# A nanobody against an anti-sigma factor antagonist

The target is an anti-sigma factor antagonist from Actinomycetes, or possibly one domain of it. The binder is a nanobody of 120 residues.

Target sequence: MRLKASRCPCHRLSSRIGGAFMPGLTFASQRLPGVTVISVAGEVDETNAGQLDGYLRQCRQLPGEHMVIDLSEVRFLGSAGLRVLLNTHAFARQHGGSLQLGAPHPVLARFLETTQAQSVLRVHATVEQAVVAALREAQISRPSAPEEKVRVASGLGLQQLP

Starting nanobody: QLQLQESGPGLVKPSETLSLTCTVSGGSISRGAFFWGWIRQPPGKGLEWIGHIFPTGDTKYNPSLENRVTISVDTSKNQFSLKLSSVTAADTAVYYCARTDVITGEIEHRGQGTLVTVSS

A model of the two together, with the target as the first chain:
Amino acid sequence: MRLKASRCPCHRLSSRIGGAFMPGLTFASQRLPGVTVISVAGEVDETNAGQLDGYLRQCRQLPGEHMVIDLSEVRFLGSAGLRVLLNTHAFARQHGGSLQLGAPHPVLARFLETTQAQSVLRVHATVEQAVVAALREAQISRPSAPEEKVRVASGLGLQQLP
Amino acid sequence: QLQLQESGPGLVKPSETLSLTCTVSGGSISRGAFFWGWIRQPPGKGLEWIGHIFPTGDTKYNPSLENRVTISVDTSKNQFSLKLSSVTAADTAVYYCARTDVITGEIEHRGQGTLVTVSS
């Protein structure tokens, strides 16, 4: 699938901040029907997690928007970046939207597995899989769909060590 | 200055449902990076994790209790709750509500605790 090139207004934020520019982190976005794909490249740590947060907020046109984060060019994402993703996920779900994560490098995927964030974030091996998941969520959240979907939380989950 | 305060009946009859509420002040439950959960300590024993909830409604429970436990959140009141059904004397314990960091899995804040006694 070829993503349409479109300019998100928030893309300019990271490139216009002079003396406060945080090197090594760049963003791009592309709008698909019902889904925004946001590509992140570089390293996210405590010094620049605010840039990621700001970009995601500005790309969000509606509180209930469906978003995909393309992680394929993220070399590092520490706890500060992960907290941004968790907050973004919670906000989206509270408003009927969704957040899907796609294509984390193996090191980042392992980091997500060793934290409890894997139990609440939707992580996919490829961006294409994340986009499909987001589109499916967008169809479910359309206003003319009266059919109720019931999801039952199972007992399969994180167990704290004794 | 995050504070968590347990509230609810201190005495519950066997076979009934234990119900507790945790009121959170100095912070918002709706912010995602934390689990909100319950732990307990029976007299003379160690801490036992009961379960937790993420602000989206996702829950996870101790397998030994999962058939009897419900944890829910009310973000408008900044509260979350525990219901433990079909209690017995073995459920007598000090109950704590707690905030757990999603990333580390460690309990960062805990309430003062409330004793719940299961007795006829």
């Amino acid at each position: 699938m070829r993503l349409k090139a479109s300019r998100c207004p928030c893309h300019r934020l990271s490139s216009r901040i002079g003396g406060a520019f945080m090197p090594g982190l760049t963003f791009a976005s592309q709008r698909l029907p019902g889904v925004t794909v946001i590509s992140v490249a570089g390293e996210v740590d405590e010094t620049n997690a605010g840039q990621l947060d700001g970009y995601l907020r500005q790309c969000r046109q509606l509180p209930g928007e469906h978003m995909v984060i393309d992680l394929s060019e993220v070399r590092f994402l520490g706890s500060a970046g992960l907290r941004v993703l968790l907050n973004t996920h919670a906000f989206a779900r509270q408003h009927g939207g969704s957040l899907q994560l796609g294509a984390p490098h193996p090191v980042l995927a392992r980091f997500l597995e060793t934290t409890q964030a894997q139990s609440v974030l939707r992580v996919h091996a490829t961006v294409e899989q994340a986009v499909v998941a987001a589109l499916r969520e967008a169809q479910i959240s359309r206003p003319s769909a009266p059919e109720e979907k019931v999801r039952v939380a199972s007992g399969l989950g994180l167990q704290q060590l004794p | 200055q995050l504070q968590l305060q347990e509230s609810g009946p201190g005495l519950v009859k066997p076979s009934e449902t234990l119900s507790l509420t945790c009121t959170v002040s100095g912070g918002s439950i709706s912010r995602g990076a934390f689990f909100w959960g319950w732990i307990r300590q029976p007299p003379g024993k160690g801490l036992e994790w009961i379960g937790h909830i993420f602000p989206t409604g996702d829950t996870k429970y101790n397998p030994s209790l999962e058939n009897r436990v419900t944890i829910s959140v009310d973000t408008s009141k900044n509260q979350f709750s525990l219901k433990l059904s079909s209690v017995t004397a073995a459920d007598t314990a000090v109950y704590y509500c707690a905030r757990t960091d999603v990333i580390t899995g460690e309990i960062e804040h805990r309430g003062q605790g409330t004793l719940v006694t299961v007795s006829s």

The site is a mostly helical surface drawn from two target stretches, Ser79 to Gln94 and Thr115 to Val120. All three of the nanobody's binding loops, CDR1 to CDR3, meet it. Numbering runs sequentially along each chain and follows no antibody scheme.

Every structure and effect on binding described here is computed, not measured. Each candidate is made by swapping nanobody residues in the running best, then compared with it.

## 1. Gly32

The candidate has asparagine in place of Gly32, whose backbone hydrogen-bonds to target Asn87. Taken on its own, the swap is predicted to disfavor binding strongly. No reliable pose emerges, perhaps because so close an approach leaves little room for a side chain.

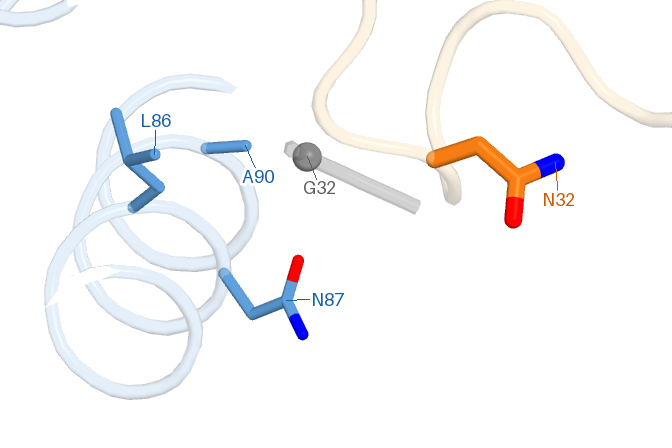
Asparagine in place of Gly32 near target Leu86, Asn87 and Ala90, with the old residue gray, the new one orange and the target's residues blue. These views use one predicted model apiece and draw its polar contacts as dashes; the text goes by what most predictions agree on, which may be fewer bonds.

## 2. Val102

Asparagine goes in place of Val102, which rests against target Leu86, Gln116 and Ala117 and pairs backbones with Gln116. In the model, this renders the binder far less sticky toward the target. Its placement becomes uncertain; a polar amide probably suits the hydrophobic Leu86 poorly.

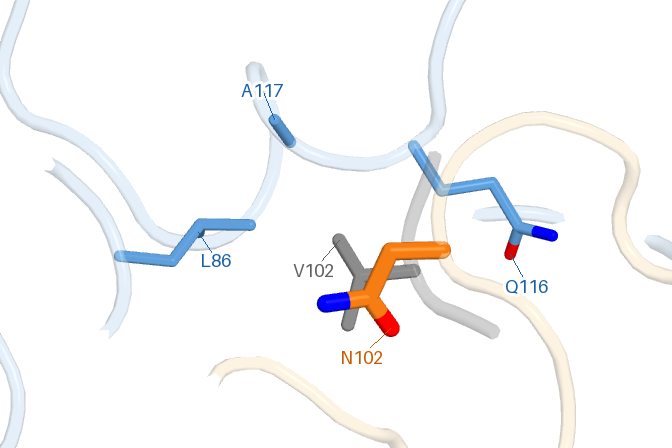
Asparagine in place of Val102, overlaid on the earlier pose beside target Leu86, Gln116 and Ala117.

## 3. Arg31, Ala33 and His52

Serine goes in place of Arg31, valine in place of Ala33 and arginine in place of His52. Arg31 lies near the target's like-charged Arg57, Ala33 grazes its Arg83, Leu86 and Asn87, and His52 brushes its Gln116. The bottom line is improved predicted binding, and the candidate becomes the running best.

Ser31 skims target Asn87, Val33 packs against target Arg83, and Arg52 hydrogen-bonds to target Ser119, although the binder's Val102 loses its packing with Gln116. Reduced repulsion, closer packing and the new bond may all help, but their shares cannot be separated here.

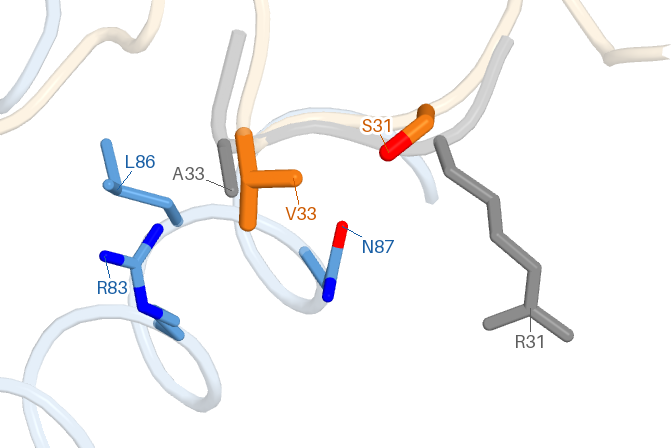
Valine in place of Ala33 and serine in place of Arg31, near target Arg83, Leu86 and Asn87.

## 4. Ser31, Phe54 and Asp101

Glycine goes in place of both Ser31 and Asp101, and alanine in place of Phe54. Ser31 grazes target Asn87, Asp101 forms a salt bridge with target Arg83, and Phe54 lies against target His89, Ala90 and Val120. The model estimates greatly diminished binding and finds no dependable pose. Losing the ring, the charge pair or both could be responsible.

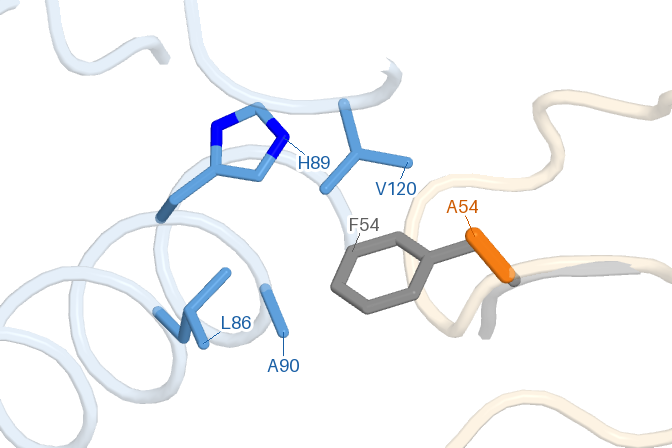
Alanine in place of Phe54, overlaid on the earlier pose beside target Leu86, His89, Ala90 and Val120.

## 5. Phe54

Leucine in place of Phe54 changes only the side chain facing target His89, Ala90 and Val120. By itself, this is predicted to disfavor binding heavily. The complex is no longer well defined, suggesting that hydrophobicity alone cannot substitute for a flat ring.

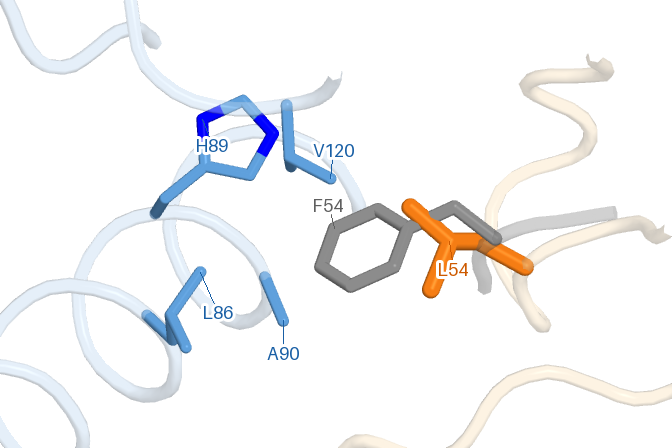
Leucine in place of Phe54, near target Leu86, His89, Ala90 and Val120.

## 6. Val33

Glycine in place of Val33 removes the side chain resting on target Arg83. The modelled binder is about as sticky as before, and valine stays. Glycine only brushes target Arg83 and Asn87, so that packing seems dispensable in this setting.

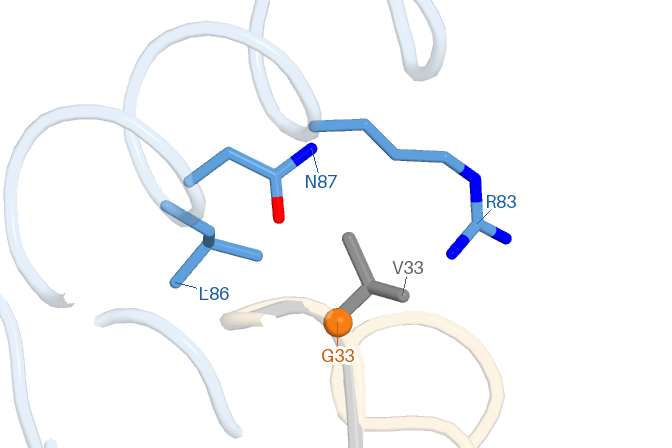
Glycine in place of Val33, near target Arg83, Leu86 and Asn87.

## 7. Arg52, Val102 and Gly105

Valine goes in place of Arg52, isoleucine in place of Val102 and glutamine in place of Gly105. Arg52 bonds to target Ser119; Val102 meets target Leu86, Ala117 and the backbone of Gln116, a residue Gly105 grazes. The net prediction is much poorer binding, with no settled pose. A lost hydrogen bond or crowding around CDR3 might explain it, but no single swap can be blamed.

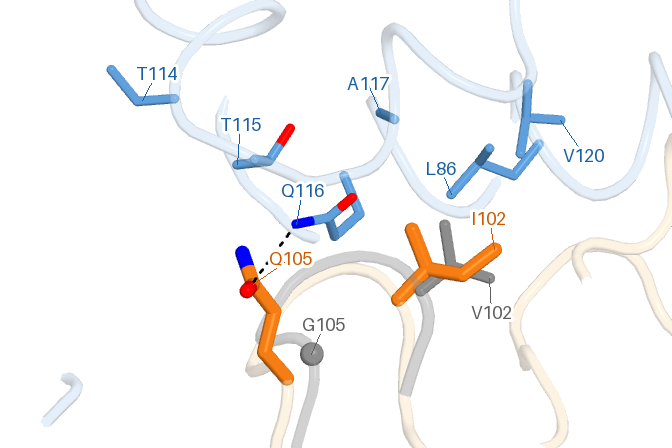
Isoleucine in place of Val102 and glutamine in place of Gly105, near target Leu86, Thr114 to Ala117, and Val120.

## 8. Phe54

Serine goes in place of Phe54, the neighbor of target His89, Ala90 and Val120. The model estimates sharply diminished binding. It cannot place the nanobody with confidence, plausibly because a small polar group leaves this patch uncovered.

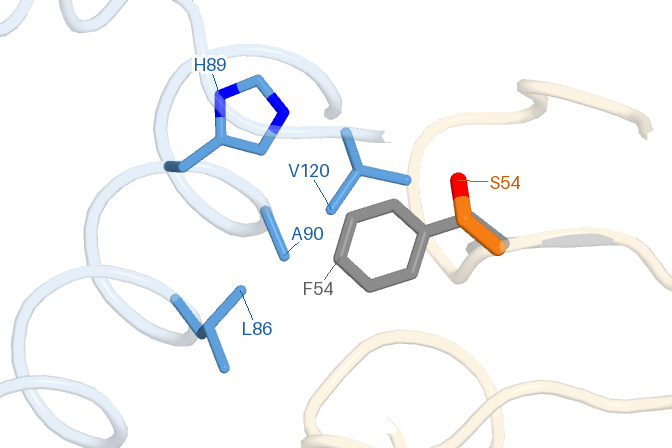
Serine in place of Phe54, overlaid on the earlier pose beside target Leu86, His89, Ala90 and Val120.

## 9. Pro55

Valine goes in place of Pro55, which just reaches target Gln94. On its own, the swap is predicted to favor binding, and it joins the running best. Valine only grazes target Ala90 and Gln94, while the binder's Phe54 stops packing against Ala90. These contacts do not explain the gain; release from proline's backbone constraint may help CDR2 settle.

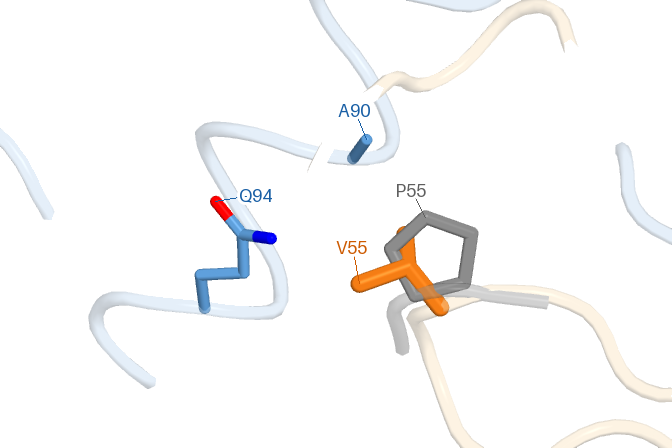
Valine in place of Pro55, near target Ala90 and Gln94.

## 10. Phe54 beside Val55

Leucine again goes in place of Phe54, which now rests on target His89 and Val120. This renders the modelled binder much less sticky. Leucine keeps only the Val120 contact, and the pose shifts. The binder's Thr56 gains packing against target Ala90, but its Gly32 loses the bond to Asn87 and its Val33 comes off Arg83. The ring may therefore help position CDR1 too.

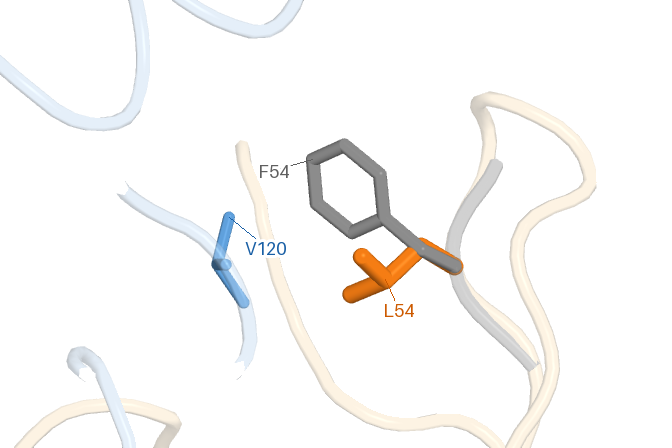
Leucine in place of Phe54 near target Val120, with the old binder overlaid on the new pose.

## 11. Phe54

Methionine in place of Phe54 offers target His89 and Val120 a flexible chain instead of a ring. The result is far poorer predicted binding. Methionine holds only Val120, and the shifted pose loses the same CDR1 contacts as with leucine. Binder Val33 and Thr56 now meet target Asn87 and Ala90 respectively, apparently without compensating.

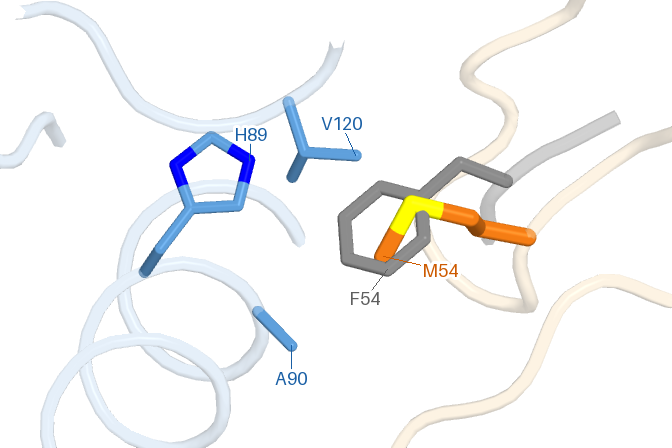
Methionine in place of Phe54, near target His89, Ala90 and Val120.

## 12. Ser30

Glutamine goes in place of Ser30, whose backbone hydrogen-bonds to target Gln94. The model estimates essentially unchanged binding, and serine stays. The bond persists, as is reasonable for one made by the main chain.

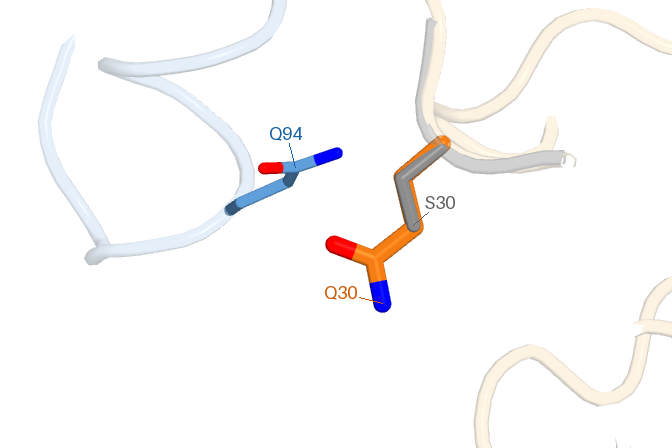
Glutamine in place of Ser30 near target Gln94, with the old binder overlaid on the new pose.

## 13. Val55

Threonine goes in place of Val55, which lightly touches target Ala90 and Gln94. Taken alone, the swap appears binding-neutral in the prediction, so valine remains. Threonine gains a hydrogen bond to Gln94, which may merely repay the cost of displacing water.

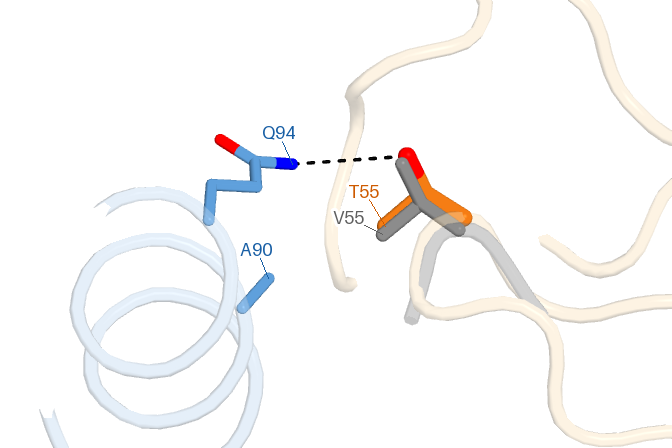
Threonine in place of Val55, near target Ala90 and Gln94.

## 14. Gly32

Tyrosine goes in place of Gly32, the backbone partner of target Asn87. The binder is predicted to become far less sticky, and no trustworthy pose is found. As with asparagine, the side chain probably lacks room or disturbs a loop shape that glycine permits.

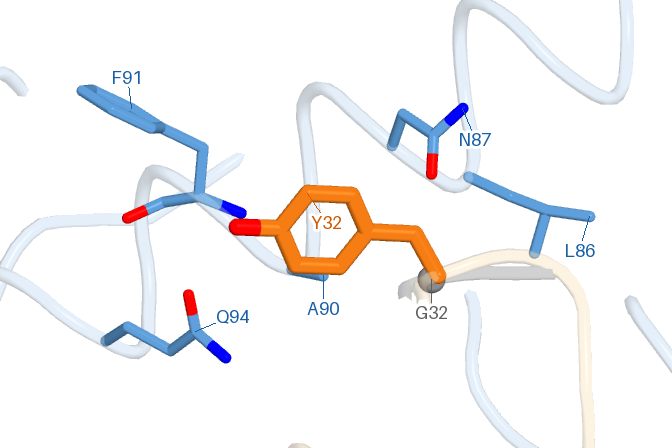
Tyrosine in place of Gly32, overlaid on the earlier pose beside target Leu86, Asn87, Ala90, Phe91 and Gln94.

## 15. Phe54, Ile103 and Gly105

Glutamate goes in place of both Phe54 and Ile103, and threonine in place of Gly105. Phe54 covers target His89 and Val120, Ile103 nestles among target Ser79, Leu82, Arg83, Leu86 and Thr115, and Gly105 skims target Gln116. The upshot is much poorer computed binding, with the pose unresolved. Burying charges against largely nonpolar surfaces is a likely cost, though the swaps are not tested separately.

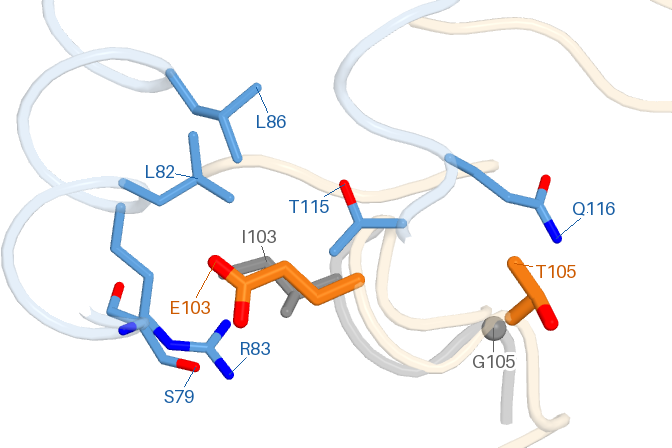
Glutamate in place of Ile103 and threonine in place of Gly105, overlaid on the earlier pose beside target Ser79, Leu82, Arg83, Leu86, Thr115 and Gln116.

## 16. Val33

Alanine in place of Val33 restores the starting residue where valine leans on target Arg83. The model estimates diminished binding, so valine is kept. Alanine only grazes target Arg83 and Asn87. Lost packing cannot be the whole explanation, since the smaller glycine is tolerated, albeit in a design that still has Pro55.

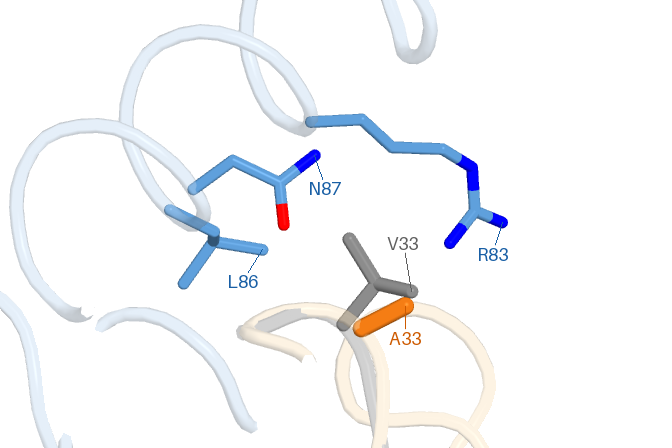
Alanine in place of Val33, near target Arg83, Leu86 and Asn87.

## 17. Phe54

Tyrosine in place of Phe54 adds a hydroxyl to the ring lying against target His89 and Val120. On its own, this is predicted to favor binding, and the candidate becomes the running best. Both contacts survive, and tyrosine hydrogen-bonds to the backbone of target Leu86. The gain probably comes from adding a polar anchor while preserving the aromatic fit.

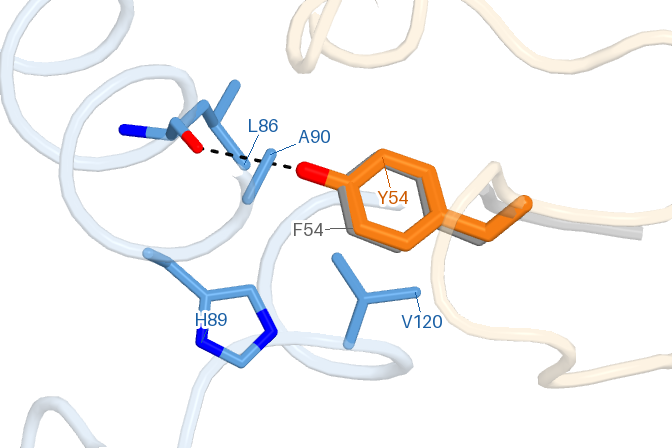
Tyrosine in place of Phe54, near target Leu86, His89, Ala90 and Val120.

## 18. Val102

Threonine goes in place of Val102, which packs against target Leu86 and Ala117 and pairs backbones with Gln116. The modelled binder becomes less sticky, and valine stays. Threonine makes backbone bonds with both Gln116 and Ala117 but loses the packing. Because the two side chains are so alike in shape, nonpolar character seems to matter here.

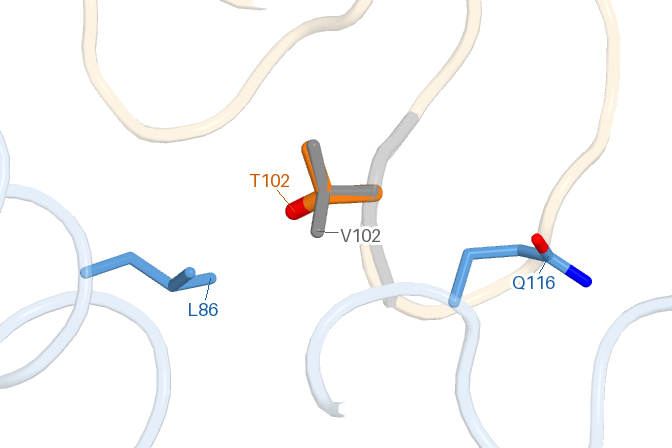
Threonine in place of Val102 near target Leu86 and Gln116, with the old binder overlaid on the new pose.

## The overall best

Candidate 17 is the best design, carrying Ser31, Val33, Arg52, Tyr54 and Val55. Its predicted binding is far better than the starting nanobody's, and its interface is modelled with confidence.

Final nanobody: QLQLQESGPGLVKPSETLSLTCTVSGGSISSGVFFWGWIRQPPGKGLEWIGRIYVTGDTKYNPSLENRVTISVDTSKNQFSLKLSSVTAADTAVYYCARTDVITGEIEHRGQGTLVTVSS

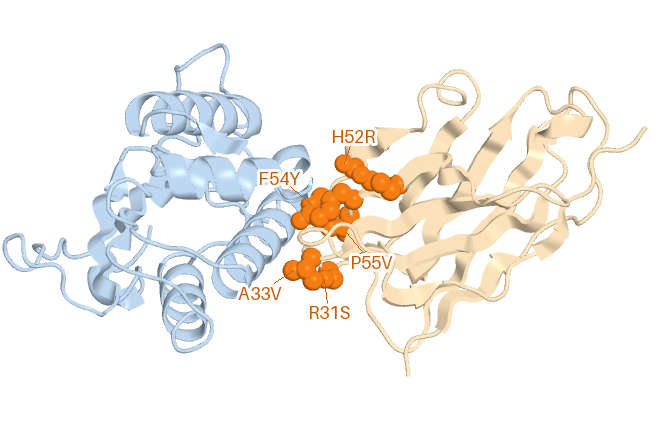
The final complex, with the target pale blue, the binder pale orange and the side chains that differ from the start as orange spheres.

## What this target wants from a binder

The predictions favor an aromatic ring at binder position 54, against target His89 and Val120, preferably tyrosine with its bond to the Leu86 backbone. They also favor glycine at 32, close to target Asn87, and nonpolar valine at 102, against target Leu86 and Ala117.

Around these, the best design has Ile103 in a largely hydrophobic niche, Asp101 paired with target Arg83, Arg52 bonded to target Ser119 and an uncharged residue at 31, though these positions are varied only in combination. Binder Phe35 and Thr56 add packing but are untested. Valine is preferred to alanine at 33 and to proline at 55, while glutamine at 30 and threonine at 55 are tolerated.

The predictions argue against nonaromatic residues at 54, added bulk at 32, polar side chains at 102 and, less certainly, charge at 103. An extra hydrogen bond appears most useful when the packing around it is preserved.